The target was a UPF0033 domain-containing protein from Aquificota, possibly a single domain of it: MGRVIRLDVRDMEPPQPLVEISRRLGELEEGDRLEVLGSRPFVNLIPRLEELGFKYSIEEVEEGYLLTVER

The starting binder was a 125-residue nanobody: QVQLVESGGGLVQTGGSLRLSCAASGRTDGIILVGWFRQAPGKEREFVSSINLEDDEPFYANSVKGRFTISRDNAKNTVYLQMNSLKAEDTAVYYCAALEIVLDDEDEDELGLYWGQGTQVTVSS

Predicted starting complex, target first:
Amino acid sequence: MGRVIRLDVRDMEPPQPLVEISRRLGELEEGDRLEVLGSRPFVNLIPRLEELGFKYSIEEVEEGYLLTVER
Amino acid sequence: QVQLVESGGGLVQTGGSLRLSCAASGRTDGIILVGWFRQAPGKEREFVSSINLEDDEPFYANSVKGRFTISRDNAKNTVYLQMNSLKAEDTAVYYCAALEIVLDDEDEDELGLYWGQGTQVTVSS
Repeated sequence: MGRVIRLDVRDMEPPQPLVEISRRLGELEEGDRLEVLGSRPFVNLIPRLEELGFKYSIEEVEEGYLLTVER
Repeated sequence: QVQLVESGGGLVQTGGSLRLSCAASGRTDGIILVGWFRQAPGKEREFVSSINLEDDEPFYANSVKGRFTISRDNAKNTVYLQMNSLKAEDTAVYYCAALEIVLDDEDEDELGLYWGQGTQVTVSS
């Protein structure tokens, strides 16, 4: 079983959410899971996740949007 | 725009070593992550290694841990992949990739993703 990395970017000023998500993407190893809670639905990130071969899902939750990424 | 040029590939025997280079040019100040990926014939491209440019923290796929080392020379805008104890299954085209934060005054910042042309690594017995 891999790690679960949790990141809350709701209170960050741009571009910091994208910076932090990108750092965690670079740290994500096989079996790890990244969970990101944000204020927006991450639409600009999706093409990059697909091009890099990540699996992902985005869910609207009570406190915003939850992005889940696996390698 | 960012351009990436890989070099250092070649033919090597099992157990041998190669050092790949990824030289970045153009507008490089927004790059936050550089990684290596590889693709063998008939297989999907797979992650090999990455380095976070803010703190030089390296990460590795399980299949290469202990054998490969990623590093960089900030003065030359170059990232290296030292590949030791090479095996037949390491045979692939190796690609360098760079992830850039692109600032946009209008709405949302974006991620830019750039790839090199690839360099062939062939490991023979």

The site spanned two helical stretches of the target, around Leu18 to Glu27 and Leu45 to Leu52, and nearby loops. The binder's CDR1 and CDR2 faced the first stretch, CDR3 reached across both, and framework residues met target Glu29, Glu51, Leu52 and Arg71. Numbering is sequential along each chain, not by an antibody scheme. All structures and binding outcomes were computed, and none was measured. Each trial made substitutions in the parent, the best binder up to that point.

Trial 1 made Ile32Ala/Leu33Met in CDR1 and Leu99Phe in CDR3. Ile32 and Leu99 had rested against target Ser22, and Leu33 against target Gly26. Predicted binding was sharply reduced, and no reliable pose emerged. Shrinking one side chain beside that serine while enlarging another may have spoiled the fit.

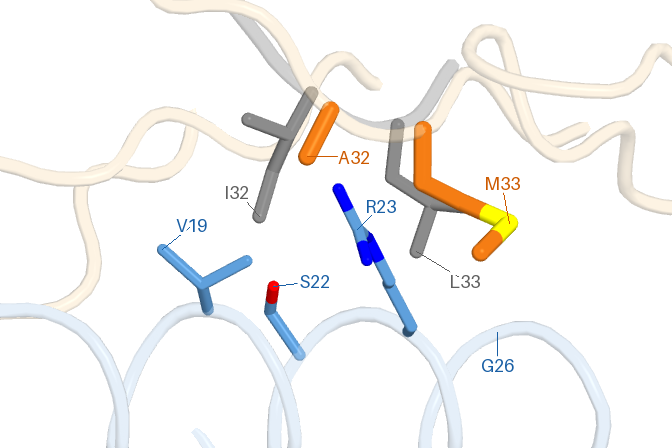
Leu33Met and Ile32Ala near target Ser22 and Gly26, with old side chains gray, new ones orange and target residues blue. Each close-up shows one of several predicted models, with close polar atoms joined by dashes; a bond that most other predictions lack is treated as absent in the text.

Trial 2 made Leu99Tyr/Asp109Asn in CDR3, where Leu99 touched target Ser22 and Asp109 touched target Pro15. Computed binding went far down, leaving the pose uncertain. Both aromatic replacements of Leu99 had fared badly, hinting at limited room, though neither was tested alone.

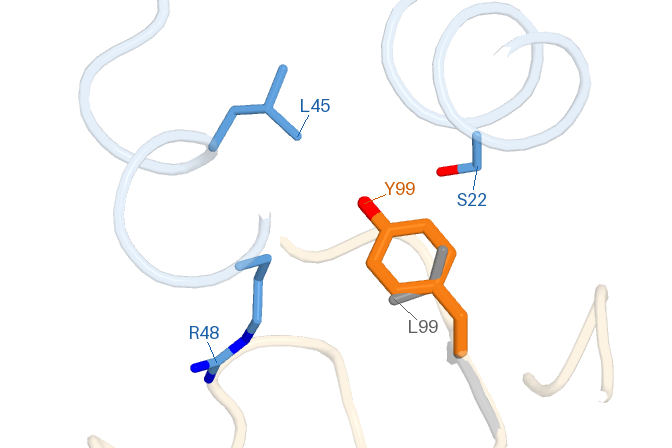
Leu99Tyr overlaid on the parent's pose, near target Ser22, Leu45 and Arg48.

Trial 3 made Glu110Tyr/Leu111Met in CDR3. Glu110 had grazed target Leu18 and Asn44, while Leu111 lay against target Leu18, Leu45 and Arg48, its backbone hydrogen-bonded to the arginine. Predicted binding was essentially unchanged. Tyr110 remained peripheral, while Met111 kept leucine's contacts and reached target Ser22, as might be expected of a flexible, nonpolar substitute.

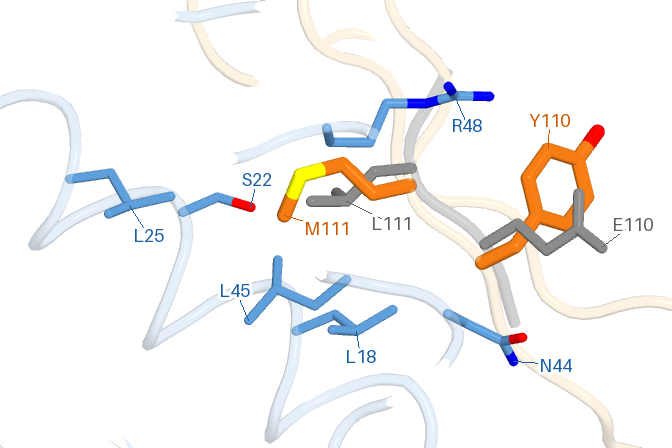
Leu111Met and Glu110Tyr near target Leu18, Asn44, Leu45 and Arg48.

Trial 4 made Asn52Leu in CDR2 and Leu113Phe in CDR3. Asn52 had brushed target Arg23, and Leu113 sat against target Arg48, Glu51 and Leu52. The modelled interface deteriorated severely, and the binder could not be placed with confidence. A rigid ring may have been too bulky against that helix.

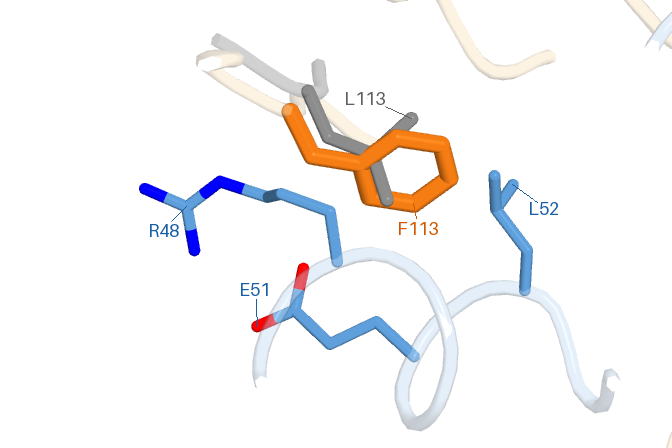
Leu113Phe near target Arg48, Glu51 and Leu52.

Trial 5 made Leu33Asn/Leu113Val, changing the leucine on target Gly26 and the one on target Arg48, Glu51 and Leu52. Computed binding went up, and this became the parent. Val113 kept the same partners, while Asn33 only skimmed the glycine. Elsewhere, Asn52 gained a hydrogen bond to target Glu27, and the Tyr60 backbone gained one to target Glu29. Smaller side chains may have let the binder settle differently.

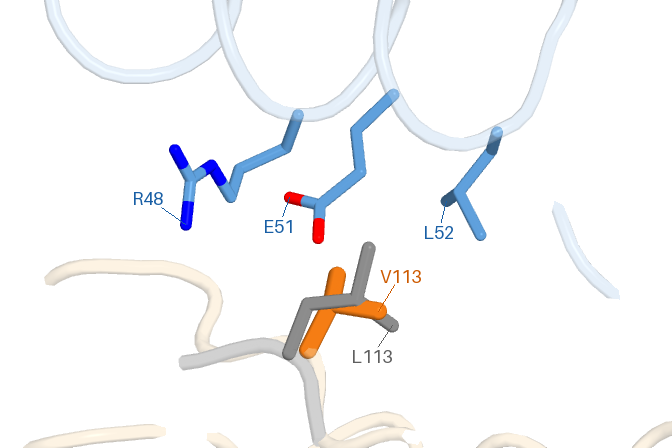
Leu113Val near target Arg48, Glu51 and Leu52.

Trial 6 made Ser50Thr/Asp55Glu/Phe59Leu in CDR2. Ser50 had hydrogen-bonded to the backbone of target Gly26, Asp55 lightly touched target Arg23, and Phe59 covered target Glu27 and Glu29. Predicted binding held level. Glu55 formed a salt bridge with the arginine and Leu59 kept both partners, but the hydrogen bonds from positions 50, 52 and 60 disappeared. Gains and losses perhaps cancelled.

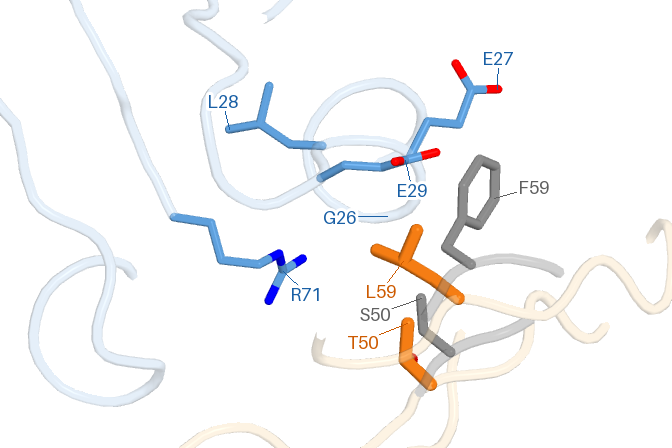
Phe59Leu and Ser50Thr near target Gly26, Glu27 and Glu29.

Trial 7 made Ile101Val/Asp109Glu in CDR3, where Ile101 met target Leu18 and Val19, and Asp109 met target Pro15. The pair was predicted to boost binding and was carried forward. Val101 preserved its contacts. Glu109, one methylene longer than aspartate, lay along target Pro14, Pro15, Pro17 and Leu18 and hydrogen-bonded to that leucine's backbone. Helix starts expose backbone NH groups, which suit a carboxylate. Asn33 also gained a hydrogen bond to the backbone of target Ser22, so the benefit may have been shared.

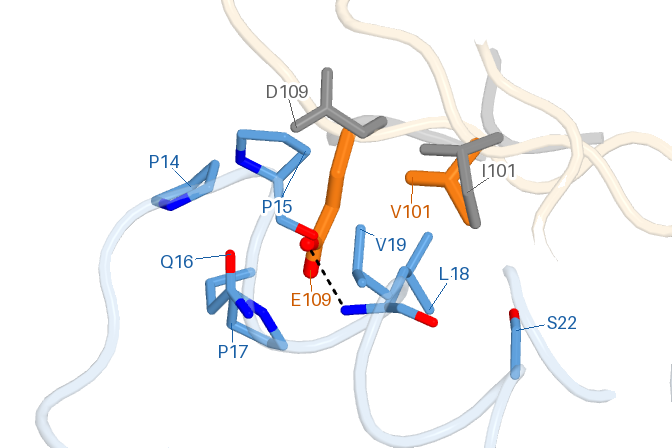
Asp109Glu and Ile101Val near target Pro14, Pro15, Pro17, Leu18 and Val19.

Trial 8 made Asn52Asp/Phe59Gln/Leu111Tyr. Asn52 had hydrogen-bonded to target Glu27, Phe59 lay on target Glu27 and Glu29, and Leu111 engaged target Arg48. Computed binding fell steeply, with no dependable pose. Aspartate would put a negative charge beside a target glutamate, and tyrosine might crowd the space between the helices.

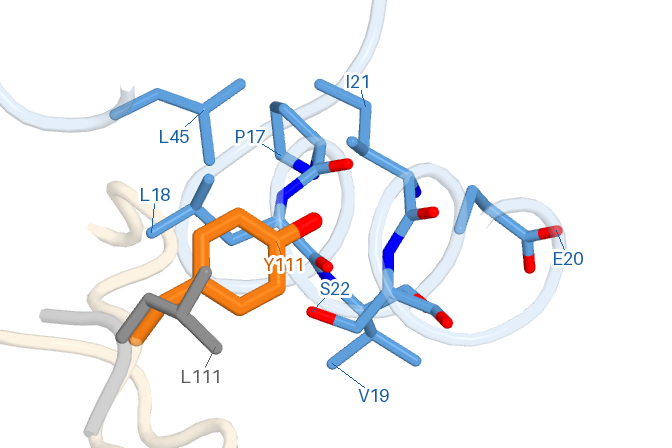
Leu111Tyr overlaid on the parent's pose, near target Leu18, Ser22 and Leu45.

Trial 9 made Leu103Glu/Val113Leu in CDR3. Leu103 had touched target Pro14 and Pro15, and Val113 target Arg48, Glu51 and Leu52. The modelled interface was about as good as before. Glu103 kept only the Pro15 contact, Leu113 kept valine's partners, and Glu109 lost its backbone hydrogen bond. Position 113 apparently accepted either aliphatic residue.

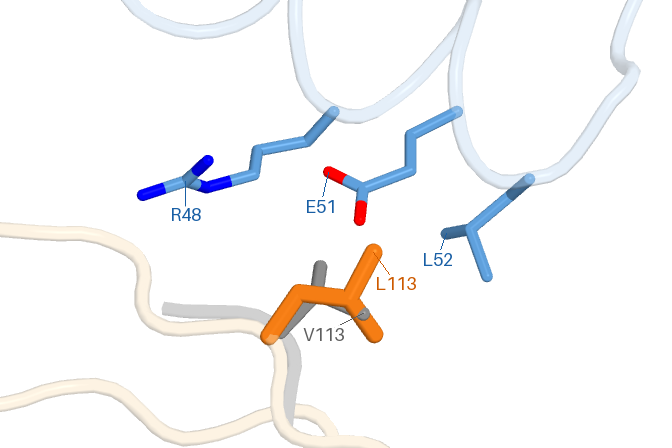
Val113Leu near target Arg48, Glu51 and Leu52.

Trial 10 made Glu54Asp/Asp56Gly in CDR2 and Gly112Lys in CDR3. Glu54 had formed a salt bridge with target Arg23, Asp56 had no lasting partner, and Gly112 just reached target Arg48. Predicted binding was improved, making this the new parent. Asp54 kept the salt bridge, while neither Gly56 nor Lys112 consistently touched the target. The contacts did not explain the gain, though altered loop shape or a less negative binder could have contributed.

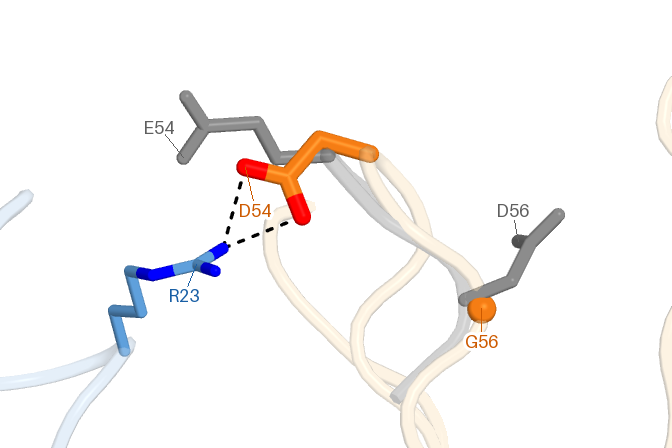
Glu54Asp and Asp56Gly near target Arg23.

Trial 11 made Leu103Phe/Glu109Phe. Both old residues had touched target Pro14 and Pro15, with Glu109 extending to target Pro17 and Leu18. Computed binding went down. Phe103 lost contact, Phe109 kept only Pro14 and Pro15, and the salt bridge from Glu108 to target Arg40 vanished. Aromatic rings often stack well on prolines, but together these may have displaced the loop.

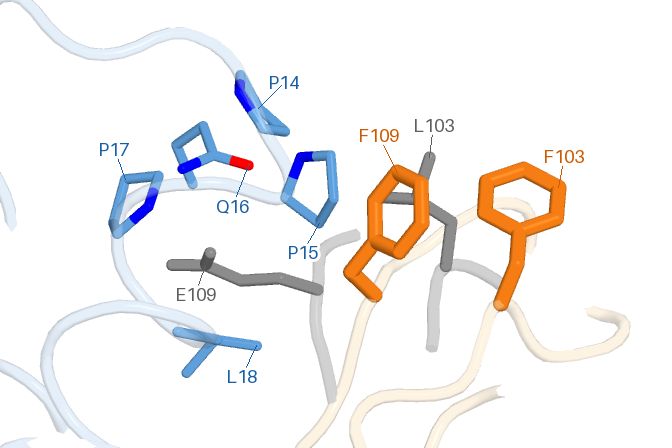
Glu109Phe and Leu103Phe near target Pro14 to Leu18.

Trial 12 made Asn52Leu/Phe59Ser in CDR2. Asn52 had leaned on target Arg23 and hydrogen-bonded to target Glu27, while Phe59 covered target Glu27 and Glu29. Predicted binding barely moved. Leu52 touched both of asparagine's partners, and Ser59 kept its neighbors while bonding to the backbone of target Gly26. Leucine's acceptance here cast suspicion on Phe113 in trial 4, although the parents differed.

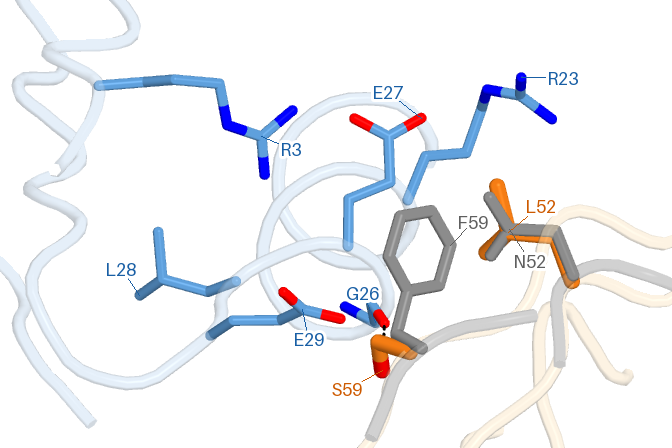
Phe59Ser and Asn52Leu near target Arg23, Gly26, Glu27 and Glu29.

Trial 13 made Asn52Leu/Glu109Pro, replacing the residues hydrogen-bonded to target Glu27 and to the backbone of target Leu18. Computed binding stayed about the same. Leu52 rested on target Arg23, Gly26 and Glu27, while Pro109 touched only target Pro14 and Pro15, which Leu103 no longer reached. Neither hydrogen bond appeared essential, and proline's rigidity may have offset lost contact.

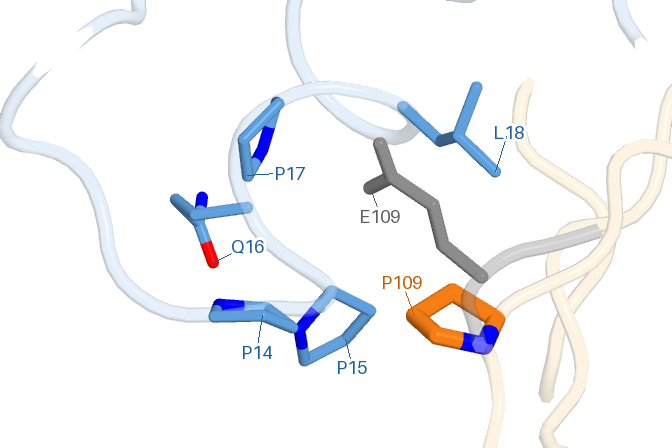
Glu109Pro near target Pro14 to Leu18.

Trial 14 made Asn52Arg/Leu111Gln. Asn52 had spanned target Arg23 and Glu27, and Leu111 lay against target Arg48. The substitutions were predicted to diminish binding greatly, and no trustworthy pose was found. Arginine could be repelled by target Arg23, while glutamine would bring a polar amide into a largely nonpolar patch.

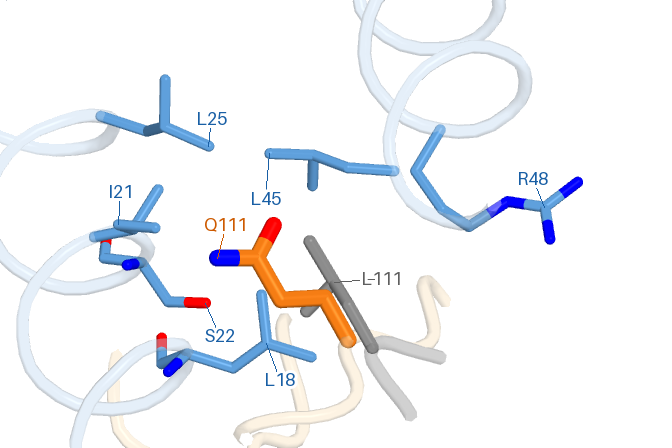
Leu111Gln overlaid on the parent's pose, near target Leu18, Leu45 and Arg48.

Trial 15 made Asn52Ala/Glu109Met, changing the residue between target Arg23 and Glu27 and the one along target Pro14 to Leu18. The modelled interface deteriorated. Ala52 touched only the arginine, and Met109 kept glutamate's neighbors without its hydrogen bond. Since trial 13 tolerated losing both bonds, alanine's small size or methionine's flexibility may have mattered more.

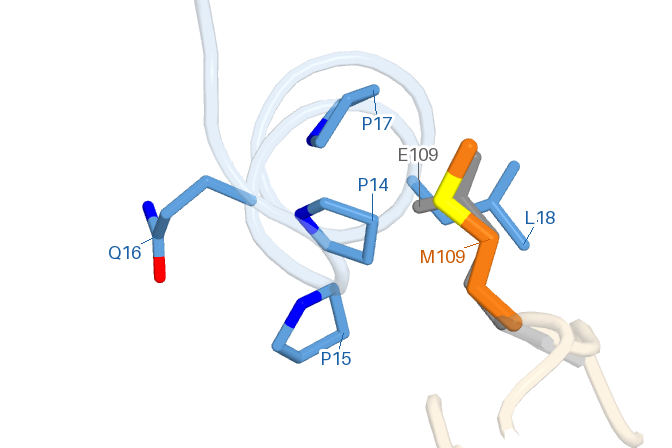
Glu109Met near target Pro14 to Leu18.

Trial 16 made Asn33Arg/Asn52Arg/Leu103Ile. Asn33 had bonded to the backbone of target Ser22, Asn52 spanned target Arg23 and Glu27, and Leu103 touched target Pro14 and Pro15. Predicted binding was greatly reduced. Ile103 kept its contacts, but Arg33 lay on target Gly26 without the hydrogen bond, and Ile32 lost its hold on the helix. Arg52 formed a salt bridge with target Glu27 yet sat close to target Arg23. Bulk and repulsion plausibly outweighed the new ion pair.

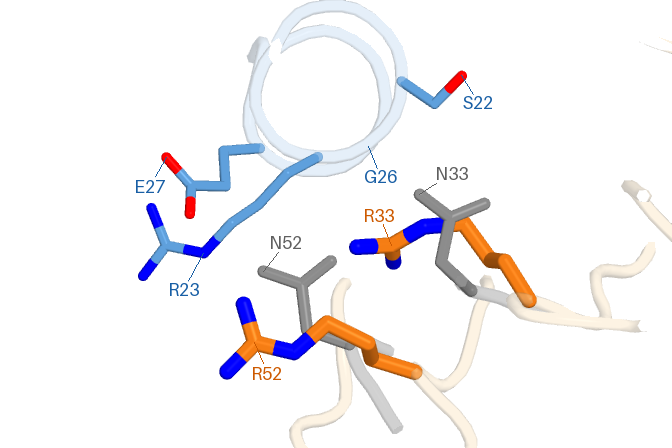
Asn52Arg and Asn33Arg near target Ser22, Arg23, Gly26 and Glu27.

Trial 17 made Ile32Leu/Pro58Thr/Glu109Pro, one in each CDR. Ile32 had contacted target Val19, Ser22 and Arg23, Pro58 had no stable partner, and Glu109 ran along target Pro14 to Leu18. Computed binding showed no clear change. Leu32 kept only target Val19, Thr58 grazed target Glu29, and Pro109 again met just target Pro14 and Pro15. The thinner contacts did not explain the level result.

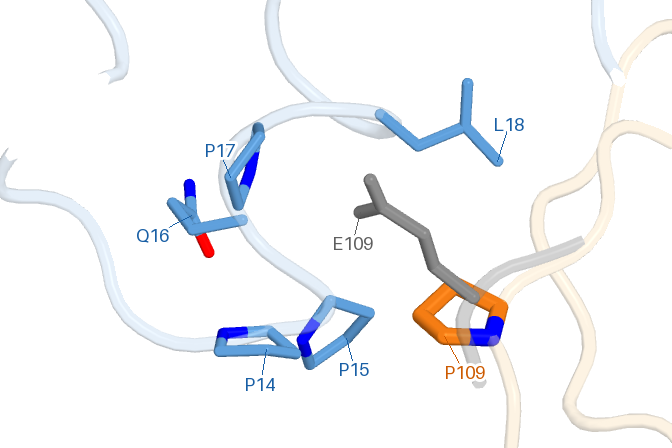
Glu109Pro near target Pro14, Pro15, Pro17 and Leu18.

The best design came from trial 10 and carried Leu33Asn/Glu54Asp/Asp56Gly/Ile101Val/Asp109Glu/Gly112Lys/Leu113Val. Its predicted binding was far better than the starting nanobody's, and its interface was modelled with confidence: QVQLVESGGGLVQTGGSLRLSCAASGRTDGIINVGWFRQAPGKEREFVSSINLDDGEPFYANSVKGRFTISRDNAKNTVYLQMNSLKAEDTAVYYCAALEVVLDDEDEEELKVYWGQGTQVTVSS

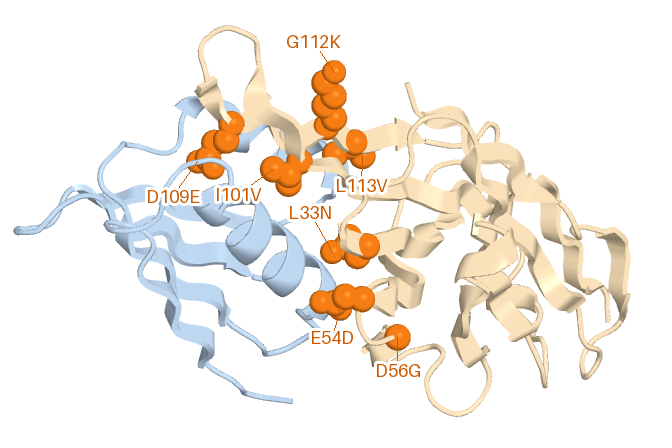
The final complex, with the target pale blue, the binder pale orange and side chains that differ from the start shown as orange spheres.

For this target, the predictions favored modest aliphatic side chains against the helices: binder Ile32 and Val101 around target Val19, Leu99 by target Leu52, leucine or methionine at 111 by target Arg48, and valine or leucine at 113. Framework Phe37 and Trp115 also covered target Leu52, though neither was varied.

Around that core, the predictions favored Asn33 at the backbone of target Ser22, acids at 54 and 55 facing target Arg23, and a neutral, medium-sized asparagine or leucine at 52 between target Arg23 and Glu27. Glutamate at 109 suited the start of the helix at target Leu18, with proline tolerated. Salt bridges from Lys65 to target Glu29 and Glu108 to target Arg40 completed the rim.

The predictions argued against aromatic rings at 99, 111 or 113, paired rings at 103 and 109, glutamine at 111, arginine at 33, and either charge at 52. Because substitutions were always made together, these preferences remained inferences from combinations.